Antibody design against a DUF4258 domain-containing protein

The target was a DUF4258 domain-containing protein from Entotheonella.

Target sequence: MQWPDWWEWELEISPHVEKRMGDRDFTEIDLRTMLENADAYRTDVVEGRWLIETQHRRNRWHVIVEPDPVESLLVVITAYPVDR

Starting Fv, with each chain numbered sequentially: VH: DVQLQESGPSLVKPSQTLSLTCSVTGDSVTSSLWSWIRKFPGNRLEYMGYVSRLGNTYYNPSLKSRISITRDTSKNQYYLDLNSVTTEDTATYYCANRLRGYWGQGTLVTVSA VL: DIVLTQSPATLSVTPGNSVSLSCRASQSVSSNLHWYQQKSHESPRLLIKAASKLMSGIPSRFSGSGSGTDFTLSINSVETEDFGMYFCQQFYLRPVTFGGGTKLEIK

All structures and changes in binding described here were computed, and none was checked by experiment.

1. The first candidate combined H:Asn56→Ser and L:Asn32→Arg (H: and L: mark the antibody's heavy and light chains; target residues have no prefix), and its predicted binding was stronger. In CDR-L1, the asparagine had only grazed Glu8 and Arg32. The longer arginine made a salt bridge to Glu36 and a hydrogen bond to the Trp7 backbone, despite lying near the like-charged Arg32. In CDR-H2, serine largely gave up the packing on Pro15, which H:Leu54 took over, and H:Arg53 gained a salt bridge to Glu12. An added positive charge plausibly suited this acidic surface, but neither swap was tested alone. Both were kept, and this candidate became the template for further swaps.

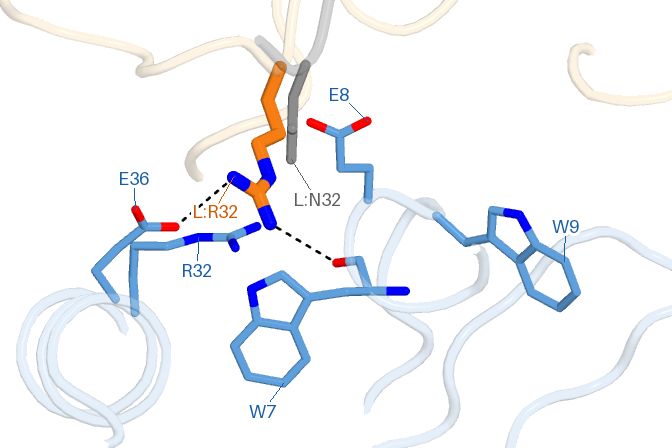
L:Asn32→Arg near Trp7, Glu8, Trp9, Arg32 and Glu36, with the old side chain gray, the new one orange and target residues blue. Here and below, any dashes link polar atoms that lie close in one sampled model; only those that persist from model to model count as bonds in the text.

2. With H:Tyr50→Leu and L:Arg32→Ser, the candidate was expected to be a much weaker binder. Serine was too short to hold Glu36 or the Trp7 backbone, and the leucine in CDR-H2 lost the tyrosine's marginal contact with Glu18. Removing the arginine seemed the likelier cause, though the tyrosine may also have mattered. Neither swap was retained.

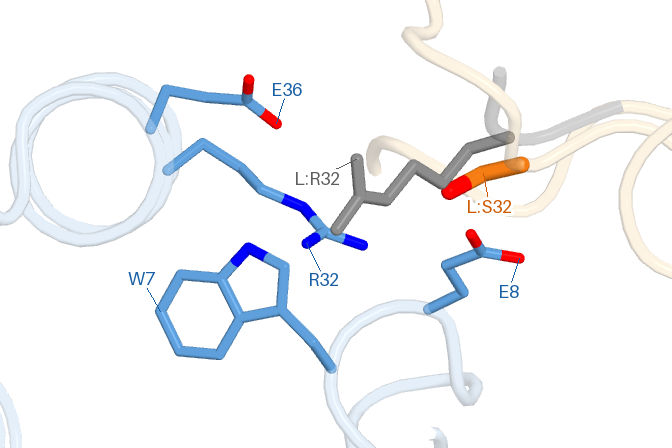
L:Arg32→Ser with Trp7, Glu8, Arg32 and Glu36.

3. L:Arg94→Leu had a large negative predicted effect. This CDR-L3 arginine had formed salt bridges with the helical residues Glu18 and Glu28, packed against Ile13 and Glu28, and made a backbone hydrogen bond with Glu28. The candidate could not be placed reliably on the target, so the leucine's contacts were unknown. Presumably a hydrocarbon side chain could not replace a positive charge between carboxylates.

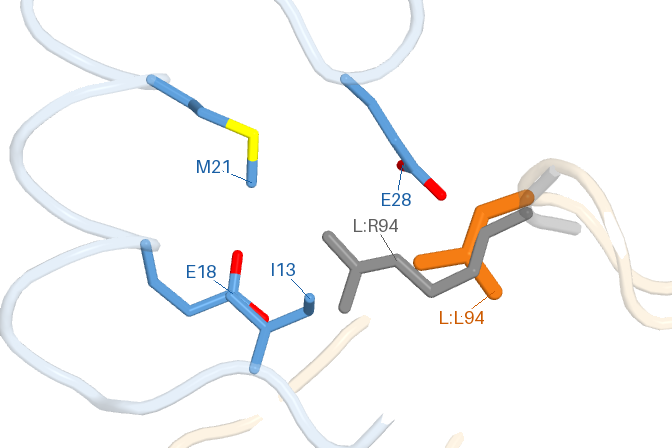
L:Arg94→Leu laid onto the template's pose, with Ile13, Glu18, Met21 and Glu28.

4. Pairing H:Leu99→Glu with L:His34→Tyr left the candidate far inferior by the score. The CDR-H3 leucine had rested on Glu10 and Leu73; glutamate kept the Leu73 contact but brought a negative charge close to Glu12. The tyrosine hydrogen-bonded to and packed on Glu10, which the histidine had scarcely reached, but the H:Arg98 salt bridge to Glu10 disappeared. Charge repulsion and disturbance around Glu10 could each have contributed, and both swaps were dropped.

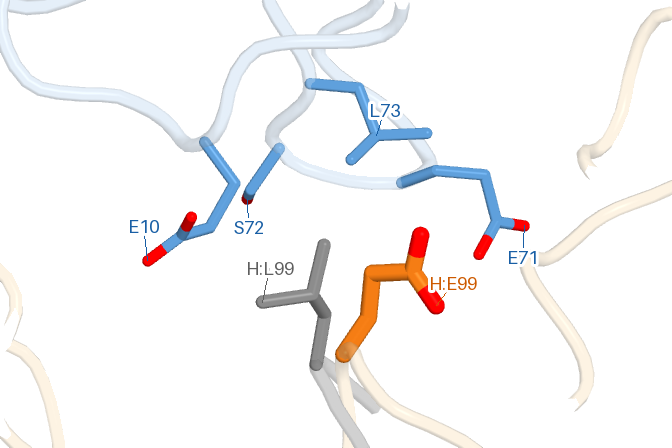
H:Leu99→Glu with Glu10, Glu71, Ser72 and Leu73.

5. Predicted binding was much weaker after L:Leu93→Phe. The CDR-L3 leucine had lain against Glu28, Ile29 and Arg32 along one face of a target helix. No trustworthy pose emerged with phenylalanine. A rigid ring may have fitted this surface poorly, although there were no new contacts to check that against.

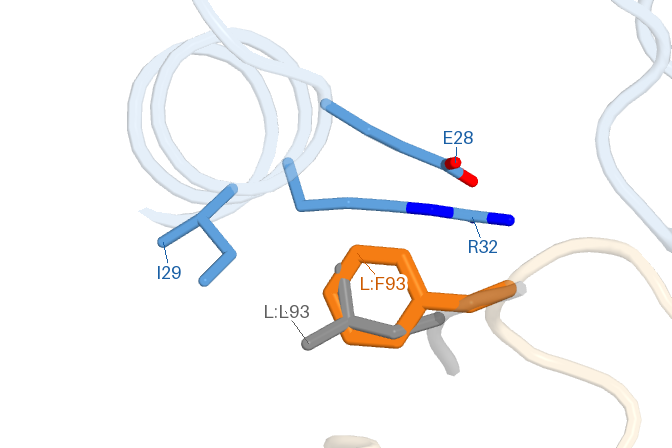
L:Leu93→Phe with Glu28, Ile29 and Arg32.

6. The H:Arg100→His candidate was expected to be a weaker binder. The CDR-H3 arginine had formed a salt bridge with Glu71 in a target loop, whereas histidine only packed against it. Histidine is shorter and mostly neutral at physiological pH, so the lost charge pairing probably explained the decline. The arginine stayed.

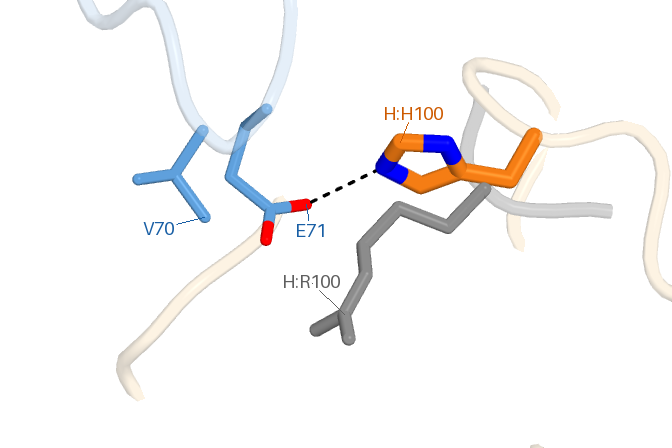
H:Arg100→His with Val70 and Glu71.

7. For L:Leu93→Tyr, the predicted effect was strongly negative. As with phenylalanine, the binding mode was too uncertain to show what replaced the leucine's packing on Glu28, Ile29 and Arg32. Adding a hydroxyl did not rescue the ring, which suggested a problem of size or shape.

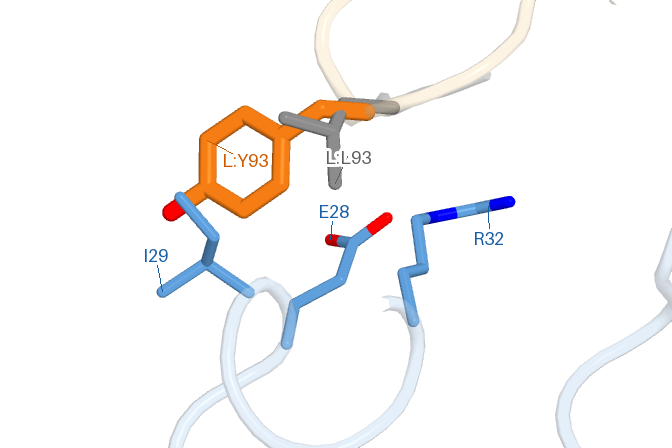
L:Leu93→Tyr with Glu28, Ile29 and Arg32.

8. H:Arg98→Pro made predicted binding far weaker. The salt bridge from CDR-H3 to Glu10 was lost, and proline made no consistent contact with the target. H:Ser52 and H:Arg53 picked up hydrogen bonds with Glu12, but packing on Pro15 and Glu36 fell away. The missing charge was a likely cause, and proline may also have distorted the loop.

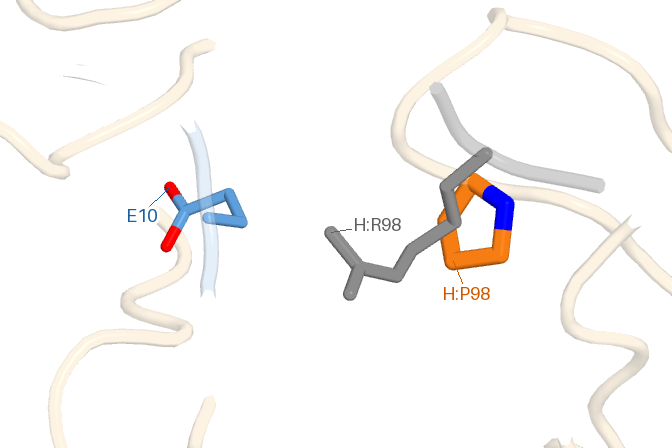
H:Arg98→Pro with Glu10.

9. With H:Leu54→Gln, the candidate was superior by the score. This CDR-H2 position packed on Pro15 both before and after, so the contacts did not explain the gain. A polar amide may simply have been more comfortable at a partly exposed site. The swap was carried into the template.

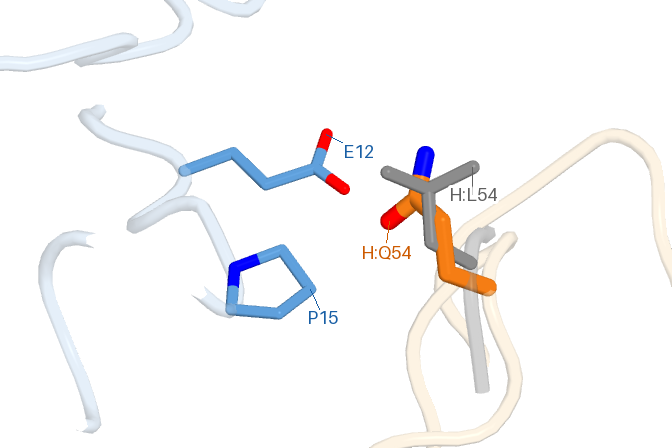
H:Leu54→Gln with Glu12 and Pro15.

10. L:Phe91→Asn gave what was expected to be a much weaker binder. The CDR-L3 phenylalanine had packed on Glu10, and asparagine kept that contact while adding a hydrogen bond. However, L:Arg32 lost its salt bridge to Glu36, L:Tyr92 came off the same glutamate, and L:Ala50 left Glu8. The ring may therefore have supported the surrounding light-chain contacts in a way that a small polar group could not.

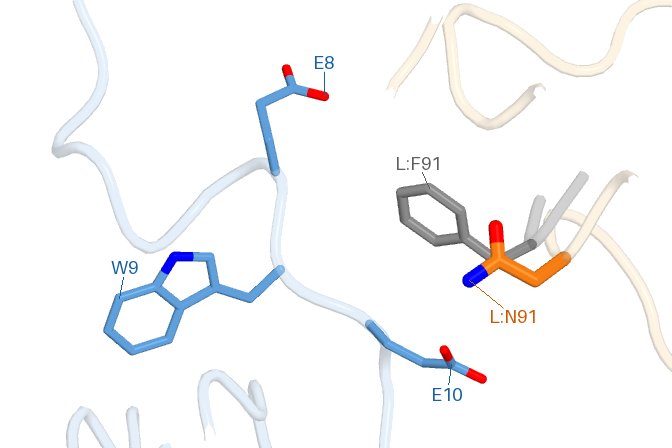
L:Phe91→Asn with Glu8, Trp9 and Glu10.

11. Together, L:Leu93→Val and L:Arg94→Lys had a strongly negative predicted effect. Valine still touched Glu28 and Ile29 but no longer reached Arg32. Lysine kept the backbone hydrogen bond with Glu28, yet paired with Glu12 instead of Glu18 and Glu28. The whole pose shifted, and H:Arg53 lost its own salt bridge to Glu12. Conserving hydrophobicity and charge was apparently not enough here, though the blame could not be divided between the swaps.

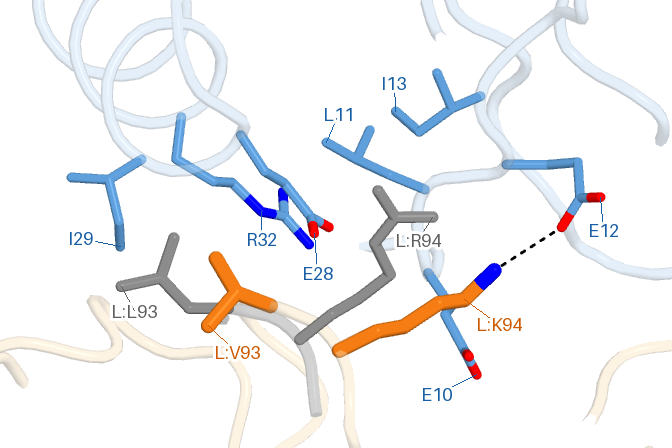
L:Leu93→Val and L:Arg94→Lys with Glu10, Glu12, Ile13, Glu28, Ile29 and Arg32.

12. The L:Arg94→His candidate was inferior by the score. Histidine hydrogen-bonded to Glu28 and the Leu11 backbone and still packed on Glu28, but the salt bridges to Glu18 and Glu28 were gone. Those polar contacts may explain why it cost less than leucine had. With the lysine result, this suggested that the site preferred arginine's reach and broad, charged guanidinium group.

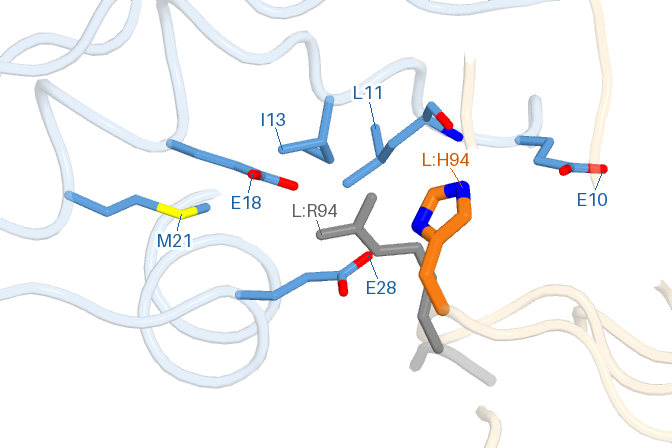
L:Arg94→His with Leu11, Ile13, Glu18 and Glu28.

13. Predicted binding was essentially unchanged by H:Ser32→His. The CDR-H1 serine had hydrogen-bonded to Glu71, and histidine did the same while also packing against it. Hydrogen bonds appeared elsewhere, including H:Asn97 to Glu71, while that from L:Ser31 to Glu8 was lost. Either polar side chain seemed adequate, and the template kept serine.

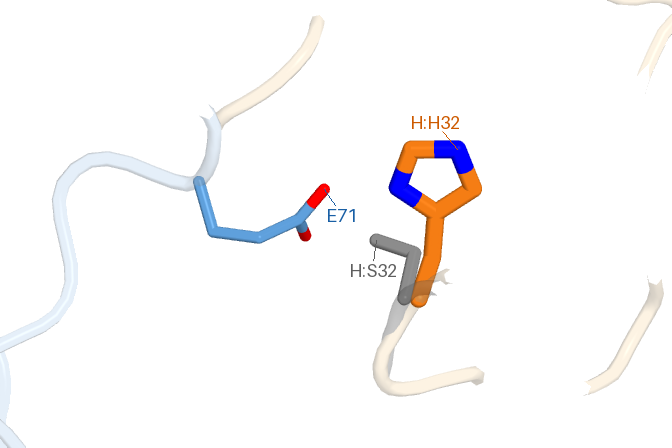
H:Ser32→His with Glu71.

14. H:Leu99→Pro had a positive predicted effect. Proline preserved the leucine's packing on Glu10 and Leu73 and extended it to Ser72. Nearby, H:Leu33 settled against Glu12 and Leu73, and H:Arg100 gained a hydrogen bond to the Val70 backbone. The compact ring may have held CDR-H3 in a shape that fitted more closely, and unlike proline at the preceding position, it sacrificed no salt bridge. This candidate became the template.

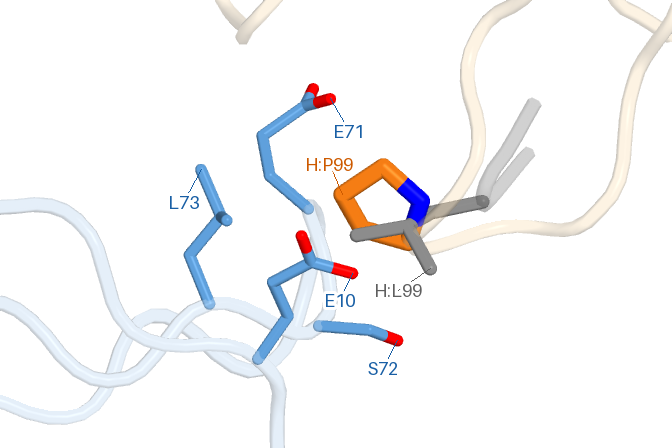
H:Leu99→Pro with Glu10, Glu71, Ser72 and Leu73.

15. L:Leu93→Tyr, tried on the new template, was expected to be a far weaker binder. This time the contacts could be read: tyrosine packed on Glu28 and Arg32 but missed Ile29, and a new hydrogen bond from L:Lys49 to Ser72 did not compensate. Leucine's branched shape seemed better able to cover the helix face, including its hydrophobic isoleucine.

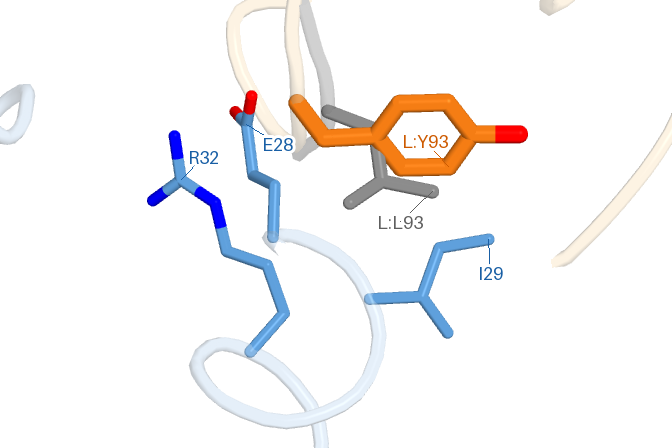
L:Leu93→Tyr with Glu28, Ile29 and Arg32.

16. The combination of H:Leu33→Arg and L:Val96→Pro was about level with the template by the score. The CDR-H1 leucine had packed on Glu12 and Leu73. Arginine stayed against Leu73, formed salt bridges with Glu10 and Glu12, and made backbone-mediated hydrogen bonds with Leu11 and Glu71. However, H:Arg53 lost its Glu12 salt bridge and H:Gln54 left Pro15. The proline, like the valine, only brushed Glu10. The new charge may have mostly displaced existing interactions, and neither swap was adopted.

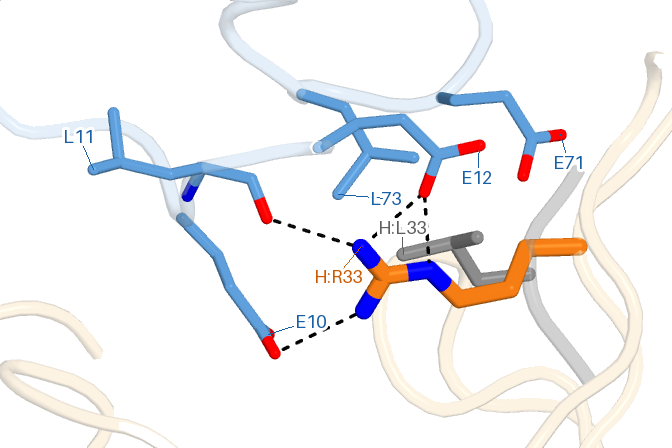
H:Leu33→Arg with Glu10, Leu11, Glu12, Glu71 and Leu73.

17. For H:Arg53→Lys, the predicted effect was roughly neutral. The CDR-H2 arginine had bridged Glu12 and Asp68. Lysine kept the Asp68 salt bridge, packed on Glu12 and Leu73, and held Glu12 through a backbone hydrogen bond instead. Either basic residue appeared to serve on these strands, and arginine remained.

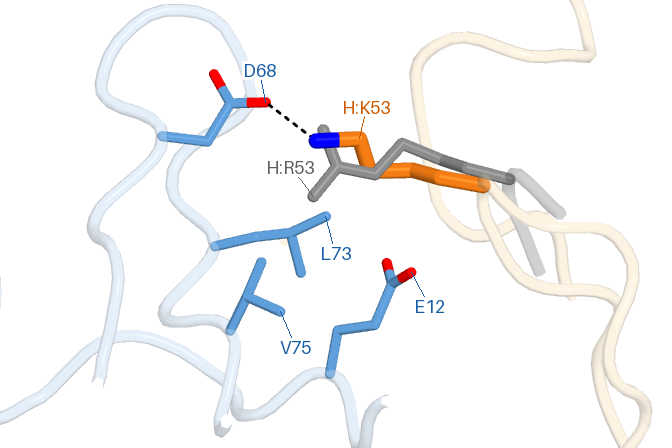
H:Arg53→Lys with Glu12, Asp68, Leu73 and Val75.

18. L:Ala50→Tyr left predicted binding about the same. The CDR-L2 alanine had touched Glu8, and tyrosine reached Trp9 as well. Meanwhile, the heavy chain lost some packing on Glu10, Glu12 and Glu71, which may have offset the added surface. The swap was not kept.

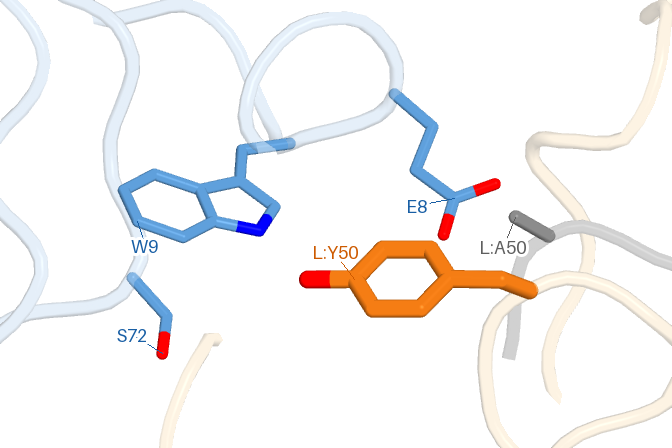
L:Ala50→Tyr with Glu8, Trp9 and Ser72.

The best design was candidate 14, which carried H:Leu54→Gln, H:Asn56→Ser, H:Leu99→Pro and L:Asn32→Arg. Its predicted binding was much stronger than that of the starting antibody, and its interface was modelled with confidence.

Final sequence: VH: DVQLQESGPSLVKPSQTLSLTCSVTGDSVTSSLWSWIRKFPGNRLEYMGYVSRQGSTYYNPSLKSRISITRDTSKNQYYLDLNSVTTEDTATYYCANRPRGYWGQGTLVTVSA VL: DIVLTQSPATLSVTPGNSVSLSCRASQSVSSRLHWYQQKSHESPRLLIKAASKLMSGIPSRFSGSGSGTDFTLSINSVETEDFGMYFCQQFYLRPVTFGGGTKLEIK

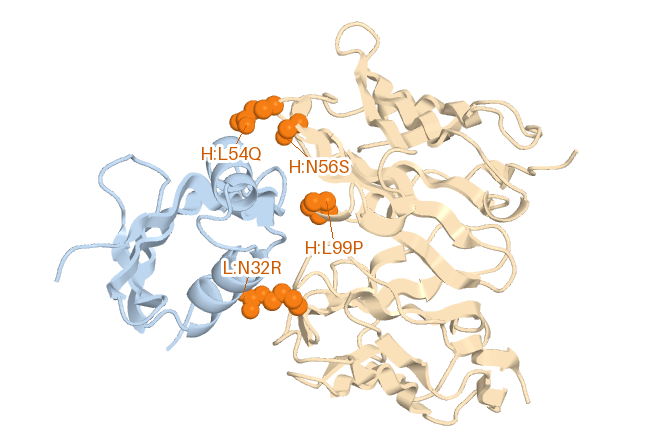
The final complex, with the target pale blue, the antibody pale orange and the side chains that differ from the start as orange spheres.

Overall, the predictions favored positive charges placed precisely against the target's acidic residues: L:Arg94 at Glu18 and Glu28, H:Arg98 at Glu10, H:Arg100 at Glu71, and arginine or lysine at H:53 by Asp68. L:Arg32 at Glu36 probably belonged in this group, though it was only changed alongside other swaps. Between the charges, they favored close-fitting nonpolar residues: leucine at L:93 on the Glu28, Ile29 and Arg32 helix face, phenylalanine at L:91 over Glu10, and proline at H:99 against Ser72 and Leu73. Glutamine was preferred to leucine at H:54 beside Pro15, while H:32 and L:50 tolerated larger side chains without benefit.

The predictions argued against neutral replacements for the anchoring arginines, aromatic rings at L:93, a small polar residue at L:91 and, less certainly, an acid at H:99. Extra hydrogen bonds or salt bridges brought no predicted gain when they came at the expense of established contacts.